Side-chain requirements of a nanobody against a Vibrionaceae DUF406 protein

The site on this DUF406 domain-containing protein from Vibrionaceae posed a problem of mixed chemistry: a binder had to cover nonpolar surface while accommodating charged groups that are costly to remove from water. The helical part of the site placed an aspartate, a glutamate and two lysines among leucines, an isoleucine and a serine. Beside it lay a loop tyrosine and a strand bearing a valine and a threonine.

Target sequence: MTIEKEEYQVCDACGVSAEMGFIIKENDDTADVKVFANGKDALEIELSNYLALAKEVNANYKVETTPVNADSTELTARIQFECSAEKLIFELRSRSLAK

Starting nanobody sequence: QVQLVESGGALVQPGGSLRLSCAASGFDPDTYIFRWYRQAPGKEREWVAAIWWDSPLTTYEDSVKGRFTISRDDARNTVYLQMNSLKPEDTAVYYCAAVYIGPPYRGADASDYIHWGQGTQVTVSS

The predicted pose of the binder on its target:
């Protein structure tokens, strides 16, 4: 999913943006995402939309997830960026993915 | 023209190691999750491991975690399953699958969203 217009360099601006426009929380660079769907396949497909968006924000993000199986209805992912500005951008853009 | 070709299945002794390969062609892997499944005689097919091609995420079924490693070679469009510390209960036909995760498109049926290989036999026998 592409949001339409020119993307600026998020990772290059991260150090500068974090200093100027935010209430800065030390080490607040991790976004928590909860995904709800029926079964492992649906959960992982929906998660993948968030991962694609995370890559657009910073291709060097890190991620880990809770285990899921065929009976699962919820998945939690922790997506770690390089700064809080990237986390905030991801959270703002990801609102369109929430059900 | 989408193809997944598994290879590397063999007969090995318990405690042994094996690397399976899944060569993909005919599509852009960036929008796919690649998974290994296995099916033992008389059992249902079960998920083993997954790798997002375009993401740093890999996941494993509990019984193989720490023993199996899924990885990929971007230059060869190939997914690997390194299997260490093999046990008799790992005996199965192993299947590679590619699951589409891109934007939905009209006119596609269920077979357009998942591709399967034909499988490769792994036998762990003392």
């Amino acid at each position: 999913m592409t949001i339409e217009k020119e993307e600026y360099q998020v990772c290059d601006a991260c150090g500068v943006s974090a200093e100027m426009g935010f209430i800065i929380k030390e080490n607040d660079d991790t976004a928590d995402v909860k995904v709800f769907a029926n079964g492992k396949d649906a959960l992982e497909i929906e998660l993948s939309n968030y991962l694609a968006l995370a890559k657009e924000v910073n291709a060097n993000y890190k991620v880990e997830t809770t285990p899921v199986n065929a009976d699962s209805t919820e998945l939690t992912a922790r997506i770690q960026f390089e700064c809080s500005a990237e986390k905030l951008i991801f959270e703002l853009r990801s609102r369109s993915l929430a059900k | 023209q989408v193809q997944l070709v598994e290879s590397g299945g063999a007969l090995v002794q318990p405690g042994g190691s094996l690397r399976l390969s899944c060569a993909a062609s005919g599509f852009d892997p960036d929008t796919y999750i690649f998974r290994w499944y296995r099916q033992a005689p008389g059992k249902e097919r079960e998920w083993v491991a997954a790798i997002w091609w375009d993401s740093p995420l890999t996941t494993y079924e509990d019984s193989v975690k720490g023993r199996f490693t899924i990885s990929r070679d971007d230059a060869r469009n190939t997914v690997y399953l390194q299997m260490n510390s093999l046990k008799p209960e790992d005996t199965a036909v192993y299947y590679c699958a590619a699951v589409y995760i891109g934007p939905p498109y009209r006119g596609a049926d269920a077979s357009d969203y998942i591709h399967w290989g034909q499988g490769t036999q792994v036998t762990v026998s003392s």

All structures and outcomes described here were computed predictions, not experimental measurements. Residues were numbered sequentially along each chain, without an antibody numbering scheme. Each variant was compared with the parent sequence, meaning the best design up to that point.

In the starting model, CDR1 of the binder faced the acidic residues, with I33 against target E44 and R35 paired with target D41 and E44. Framework W47 lay against target K40, and I101 in CDR3 against target I45 and S48. CDR2 residues W52, D54, S55, P56 and L57 spanned the target from its helical surface to Y61, V63 and T65.

Introduced into CDR2, S55->A gave a greatly improved predicted affinity. The serine had formed a hydrogen bond with target Y61, whereas the alanine rested against target L51, and binder L57 lost its own contact with that leucine. A small nonpolar group probably suited this spot better than a hydroxyl, whose hydrogen bond may not have repaid the cost of shedding water. The mutation was carried forward.

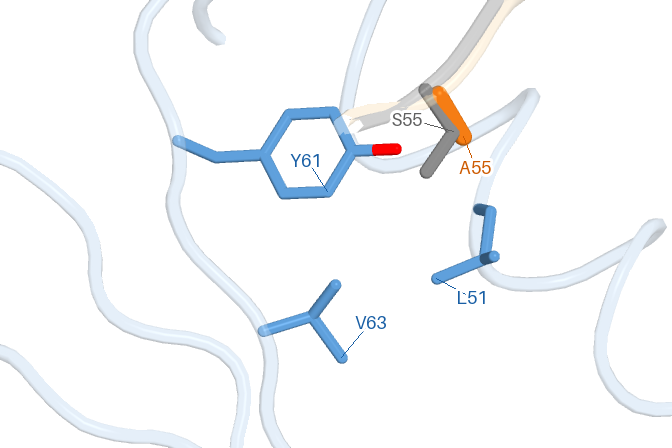
S55->A is shown near target L51, Y61 and V63, with the old side chain in gray, the new one in orange and target residues in blue. Here and below, any dashes link polar atoms that lie close in one sampled model; the discussion ignores those that don't recur across predictions.

As a variant of the parent sequence, R35->N in CDR1 was predicted to be a far weaker binder. The arginine had formed salt bridges with target D41 and E44, and without it the nanobody could not be placed reliably on the target. Asparagine is neutral and much shorter, so it presumably could neither reach these carboxylates nor balance their charge. R35 was retained.

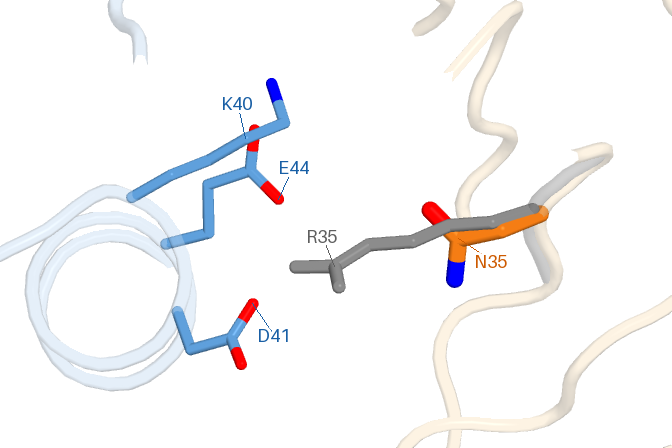
R35->N is overlaid on the parent pose beside target K40, D41 and E44.

Under I33->E in CDR1, modelled binding was much worse. The isoleucine had lain against target E44, and the variant had no well-defined binding mode. A likely cause was the placement of a new carboxylate beside that of E44, which would replace a close fit with repulsion. The mutation was discarded.

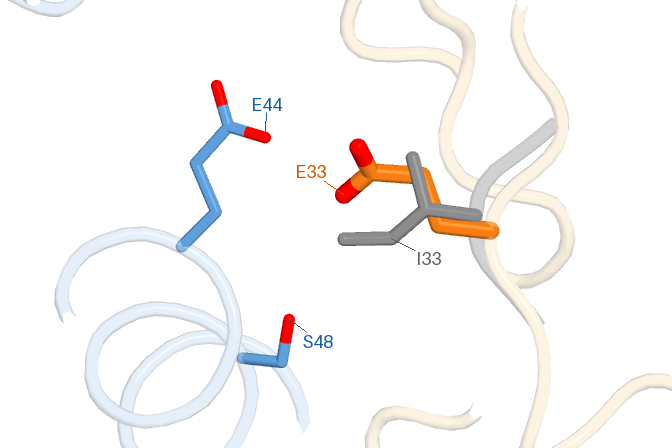
I33->E is overlaid on the parent pose beside target E44 and S48.

Introducing P104->N into CDR3 left the predicted affinity about the same. Neither proline nor asparagine made a lasting contact with the target, and the rigidity of the proline ring appeared dispensable at this point in the loop. The parent sequence was kept.

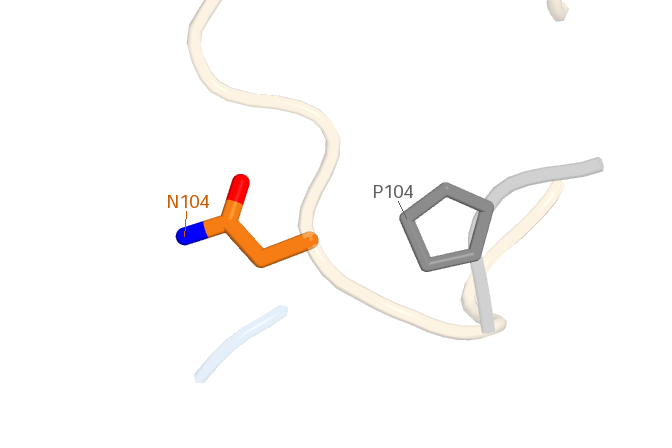
P104->N is shown with the old binder laid onto the new pose and no target residue close enough to draw.

The variant combining R35->Y in CDR1 with D54->G in CDR2 was computed to be a much weaker binder. In the parent, R35 had paired with target D41 and E44, while D54 had lain against target K55 and formed a salt bridge with it. Both binder charges were removed, and no dependable complex emerged. The earlier result at position 35 suggested that losing the arginine could have been enough, so the cost of D54->G remained unknown. Neither mutation was kept.

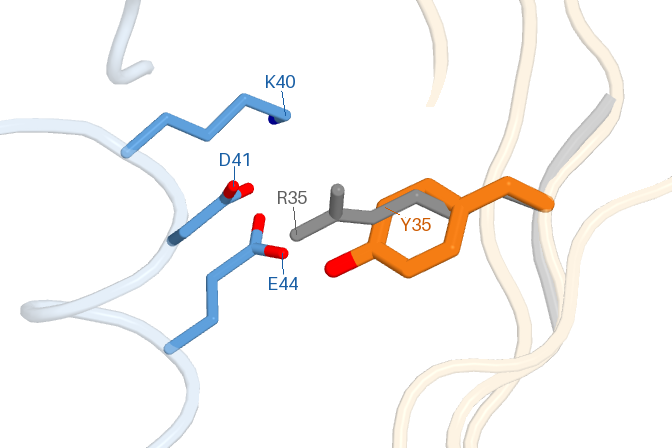
R35->Y is overlaid on the parent pose beside target K40, D41 and E44.

With T31->K in CDR1 and R106->T in CDR3, predicted binding was better. Neither position engaged the target steadily before or after the change, so the contacts did not explain the gain. The pair moved a positive charge from one loop to another, which might have altered loop shape or longer-range electrostatics, but neither mutation could be credited alone. Both joined A55 in the parent sequence.

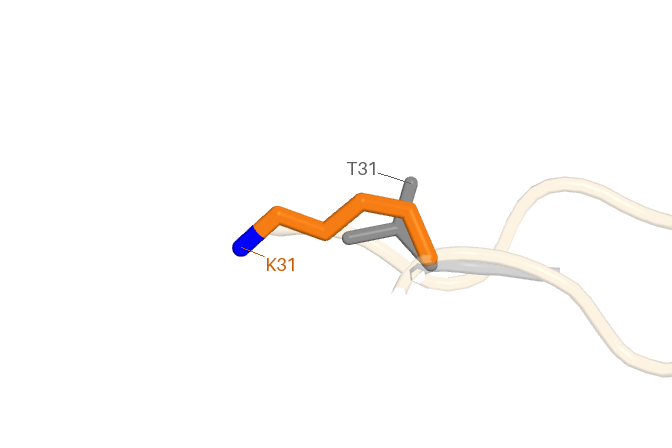
T31->K is shown with no target residue close enough to draw.

Placed in CDR2, P56->F severely compromised the predicted affinity. In this parent the proline had nestled against target Y61 and V63, whereas the position of the variant on the target was uncertain. Phenylalanine is also nonpolar, but it is much larger and does not restrain the backbone, so either crowding or a change in the CDR2 turn could have been responsible. P56 was retained.

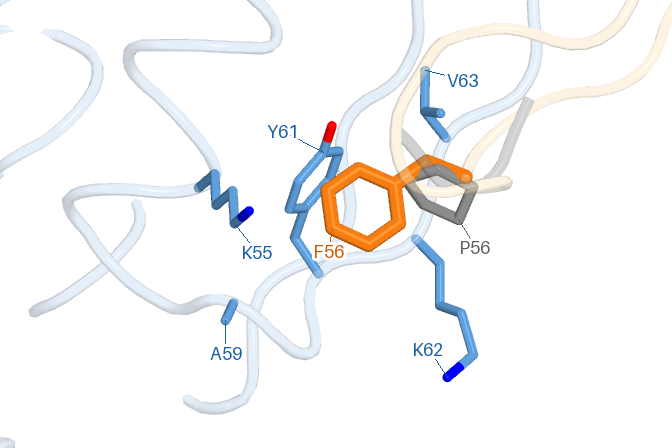
P56->F is overlaid on the parent pose near target K55, Y61 and V63.

A variant carrying I33->G in CDR1 and L57->I in CDR2 was predicted to bind far more weakly than the parent sequence. I33 had contacted target E44, and L57 had lain across V63 and T65 of the target strand. No reliable arrangement was found for the double mutant. Glycine removed one side chain entirely, and isoleucine moved the branch point of the other closer to the backbone. Their effects could not be separated, and both were dropped.

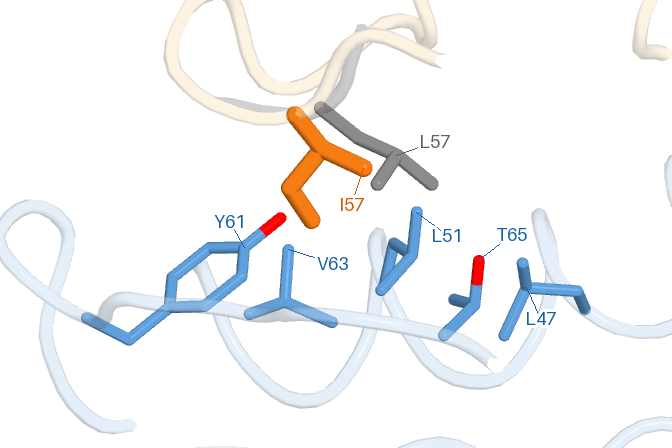
L57->I is overlaid on the parent pose near target L47, L51, V63 and T65.

Under L57->N in CDR2, computed binding was much worse. The leucine had covered target V63 and T65, and the asparagine variant lacked a convincing docked structure. The two side chains are broadly similar in size, which suggested that a polar amide was a poor substitute for hydrocarbon against this strand. The parent sequence was unchanged.

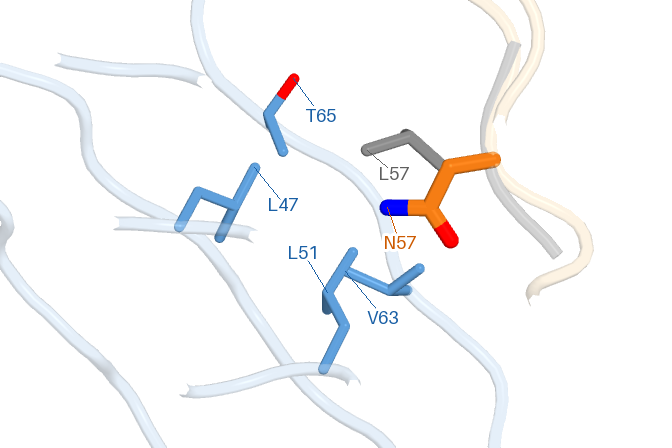
L57->N is overlaid on the parent pose near target L47, L51, V63 and T65.

Introduced into CDR2, W52->N gave a sharply reduced predicted affinity. The tryptophan had stretched between target E44 and L51 while forming a hydrogen bond with S48. Asparagine can also form hydrogen bonds, but it lacks the reach and broad face of an indole, which probably explained why the variant had no clear placement on the target. W52 was retained.

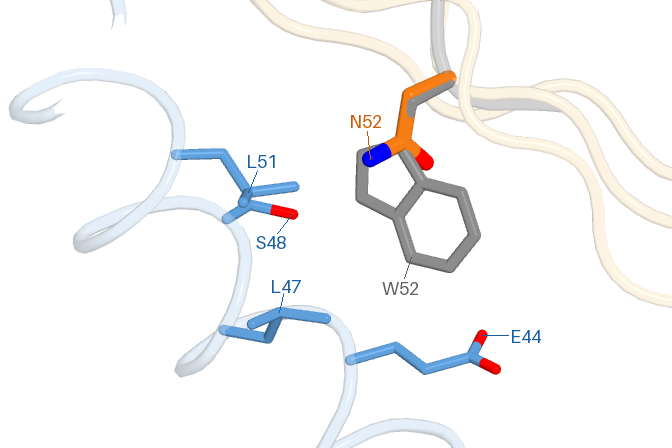
W52->N is overlaid on the parent pose beside target E44, L47, S48 and L51.

As a variant of the parent sequence, S111->G in CDR3 was modelled as a roughly equal binder. Neither residue was in steady contact with the target, and the loop seemed to tolerate both the missing hydroxyl and the added flexibility. The mutation was not carried forward.

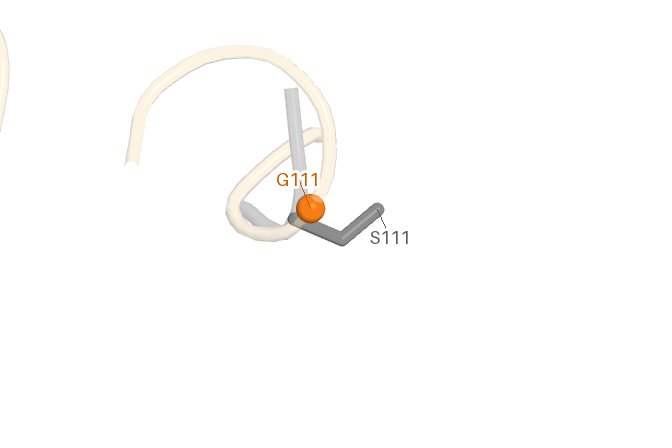
S111->G is shown with no target residue near enough to include.

Under D28->T in CDR1 together with P104->N in CDR3, predicted binding was essentially unaffected. Neither position had a persistent partner on the target in either design. The result agreed with that for P104->N alone and suggested that the negative charge at position 28 mattered little. Neither mutation was adopted.

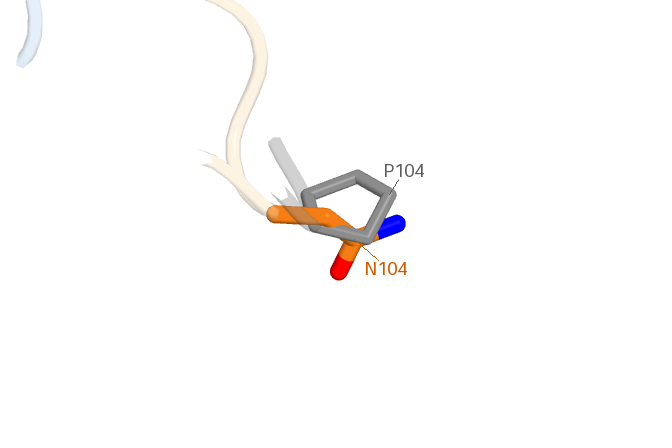
P104->N is shown with no target residue close enough to draw.

Introducing R35->H into CDR1 greatly compromised the computed affinity. The salt bridges from arginine to target D41 and E44 were removed, and the complex was no longer modelled with confidence. Histidine is shorter and mostly uncharged at neutral pH. Like the asparagine and tyrosine tried here, it lacked the long, positively charged side chain that the acidic pair appeared to need. R35 stayed in place.

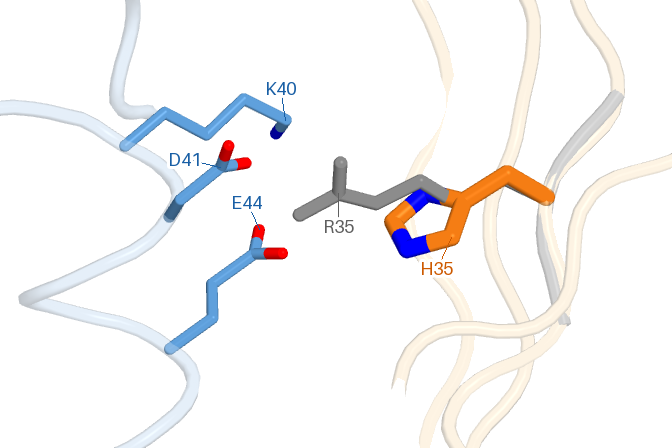
R35->H is overlaid on the parent pose beside target K40, D41 and E44.

The CDR2 variant P56->T was predicted to be a far weaker binder. The proline had fitted against target Y61 and V63, and with threonine no trustworthy binding geometry was obtained. Because a small residue had now fared poorly along with the bulky phenylalanine, size alone was an unlikely explanation. The shape of the proline ring, or its restraint of the turn, fitted both results better. The mutation was discarded.

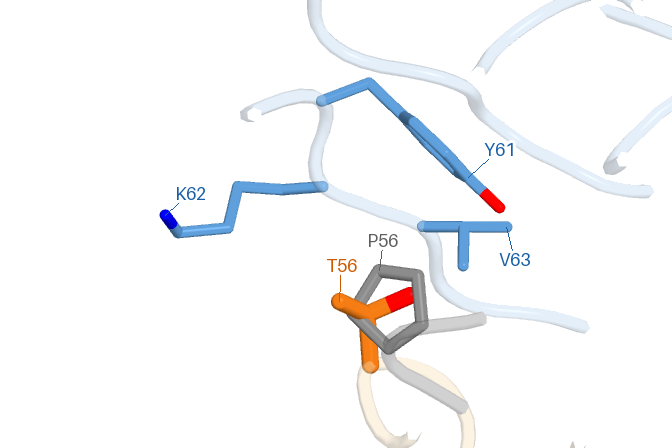
P56->T is overlaid on the parent pose beside target Y61, K62 and V63.

With L57->Y in CDR2, modelled binding was much worse. Leucine had sat against target V63 and T65, but the tyrosine variant could not be positioned with any certainty. A long, flat aromatic side chain may have been hard to accommodate where a compact aliphatic one had fitted. L57 was retained.

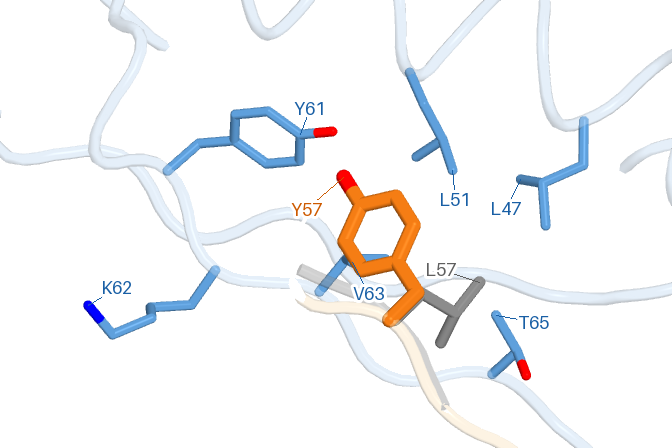
L57->Y is overlaid on the parent pose near target L47, L51, V63 and T65.

Introduced into CDR3, V99->L gave an improved predicted affinity. Valine had made no consistent contact with the target, whereas leucine, longer by one carbon, reached target D41 and I45. It probably extended the buried surface between the patches already covered by binder R35 and I101. The mutation joined K31, A55 and T106 in the parent sequence.

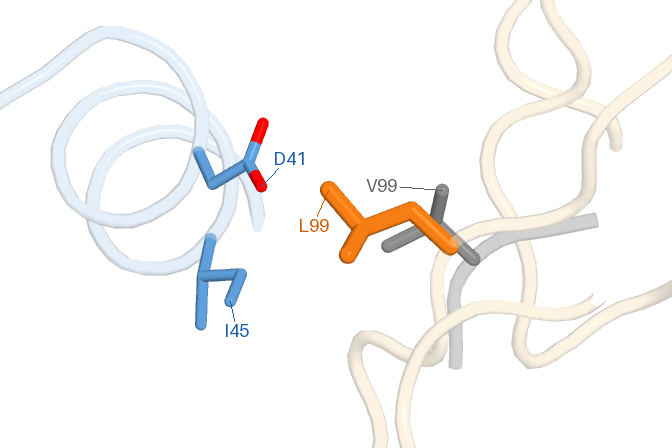
V99->L is shown beside target D41 and I45.

As a variant of this parent sequence, Y100->W in CDR3 was predicted to bind about equally well. Tyrosine had only grazed target I45, and tryptophan did the same, so the larger ring apparently added no useful surface. Y100 was kept.

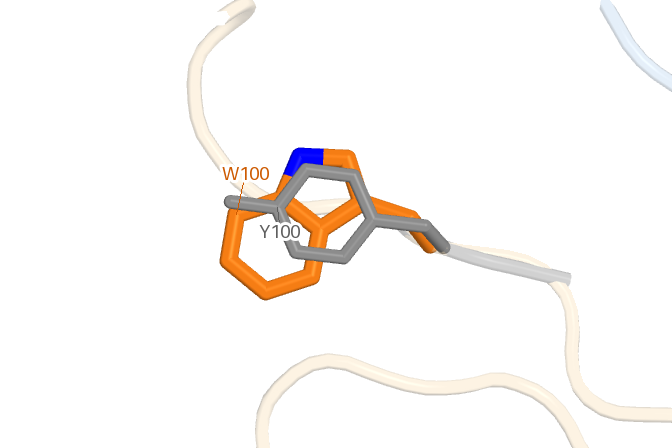
Y100->W is shown with no target residue near enough to include.

Under I33->K in CDR1 and W52->D in CDR2, computed binding was far worse. Both original residues had contacted target E44, and W52 had also covered target L51 and hydrogen-bonded to S48. The variant yielded no credible model of the complex. Lysine could in principle have paired with E44, but aspartate would tend to repel it, and together the mutations removed much nonpolar surface. The loss could not be assigned to either one, and both were dropped.

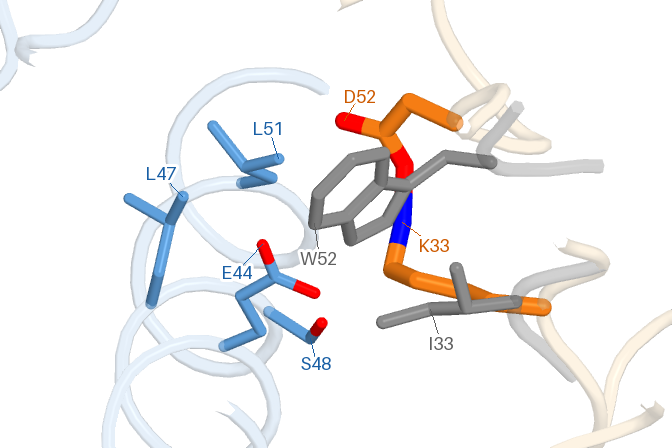
W52->D and I33->K are overlaid on the parent pose near target E44, L47, S48 and L51.

Introduced into the parent that now carried L99, the CDR2 mutation L57->Y again gave a much lower predicted affinity. This time a bound structure was obtained, in which tyrosine kept the contacts of leucine with target V63 and T65, reached L47 and L51, and formed a hydrogen bond with T65. These added contacts did not explain the loss. Strain from fitting the larger ring, or the cost of burying its hydroxyl, would have been consistent with both tyrosine results. The mutation was not kept.

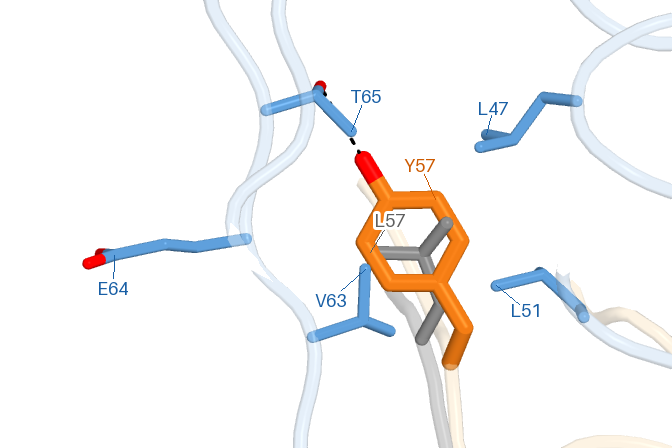
L57->Y is shown among target L47, L51, V63, E64 and T65.

The best design overall carried T31->K, S55->A, V99->L and R106->T. It was predicted to bind far better than the starting nanobody, and its interface was modelled with confidence.

Final nanobody sequence: QVQLVESGGALVQPGGSLRLSCAASGFDPDKYIFRWYRQAPGKEREWVAAIWWDAPLTTYEDSVKGRFTISRDDARNTVYLQMNSLKPEDTAVYYCAALYIGPPYTGADASDYIHWGQGTQVTVSS

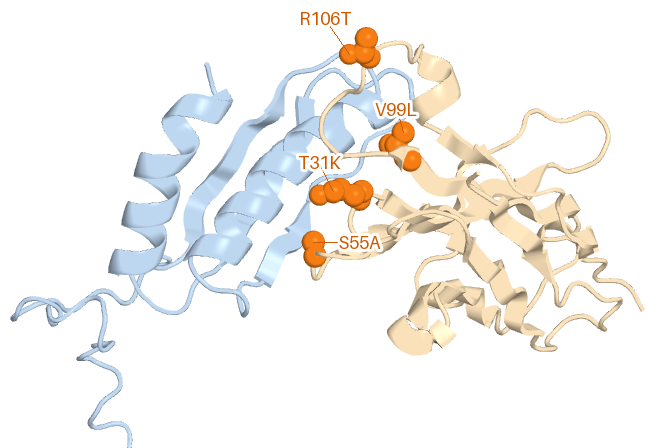
The whole final complex is shown with the target in pale blue, the binder in pale orange and the side chains that differ from the start as orange spheres.

Along the helical surface of the target, the predictions favored a long, positively charged side chain supported by nonpolar ones. Binder R35 paired with target D41 and E44, I33 lay against E44, and the large aromatic W52 spanned E44, S48 and L51. Leucine was preferred to valine at binder position 99, where it reached target D41 and I45. Binder W47 against target K40, I101 against I45 and S48, and the acidic D54 against K55 completed this face, although no variant isolated their contributions. In the rest of CDR2, the predictions favored compact nonpolar residues: alanine at 55 against target L51, proline at 56 against Y61, and leucine at 57 against V63 and T65. Away from the interface, binder K31 and T106 were favored as a pair, while the changes tried at 28, 100, 104 and 111 made little difference. The changes to avoid in the binder, as predicted, were loss of the charge and reach of R35, an acid at 33, a small polar residue at 52, replacement of the proline at 56, and a polar or bulky side chain at 57, even one that touched more of the target.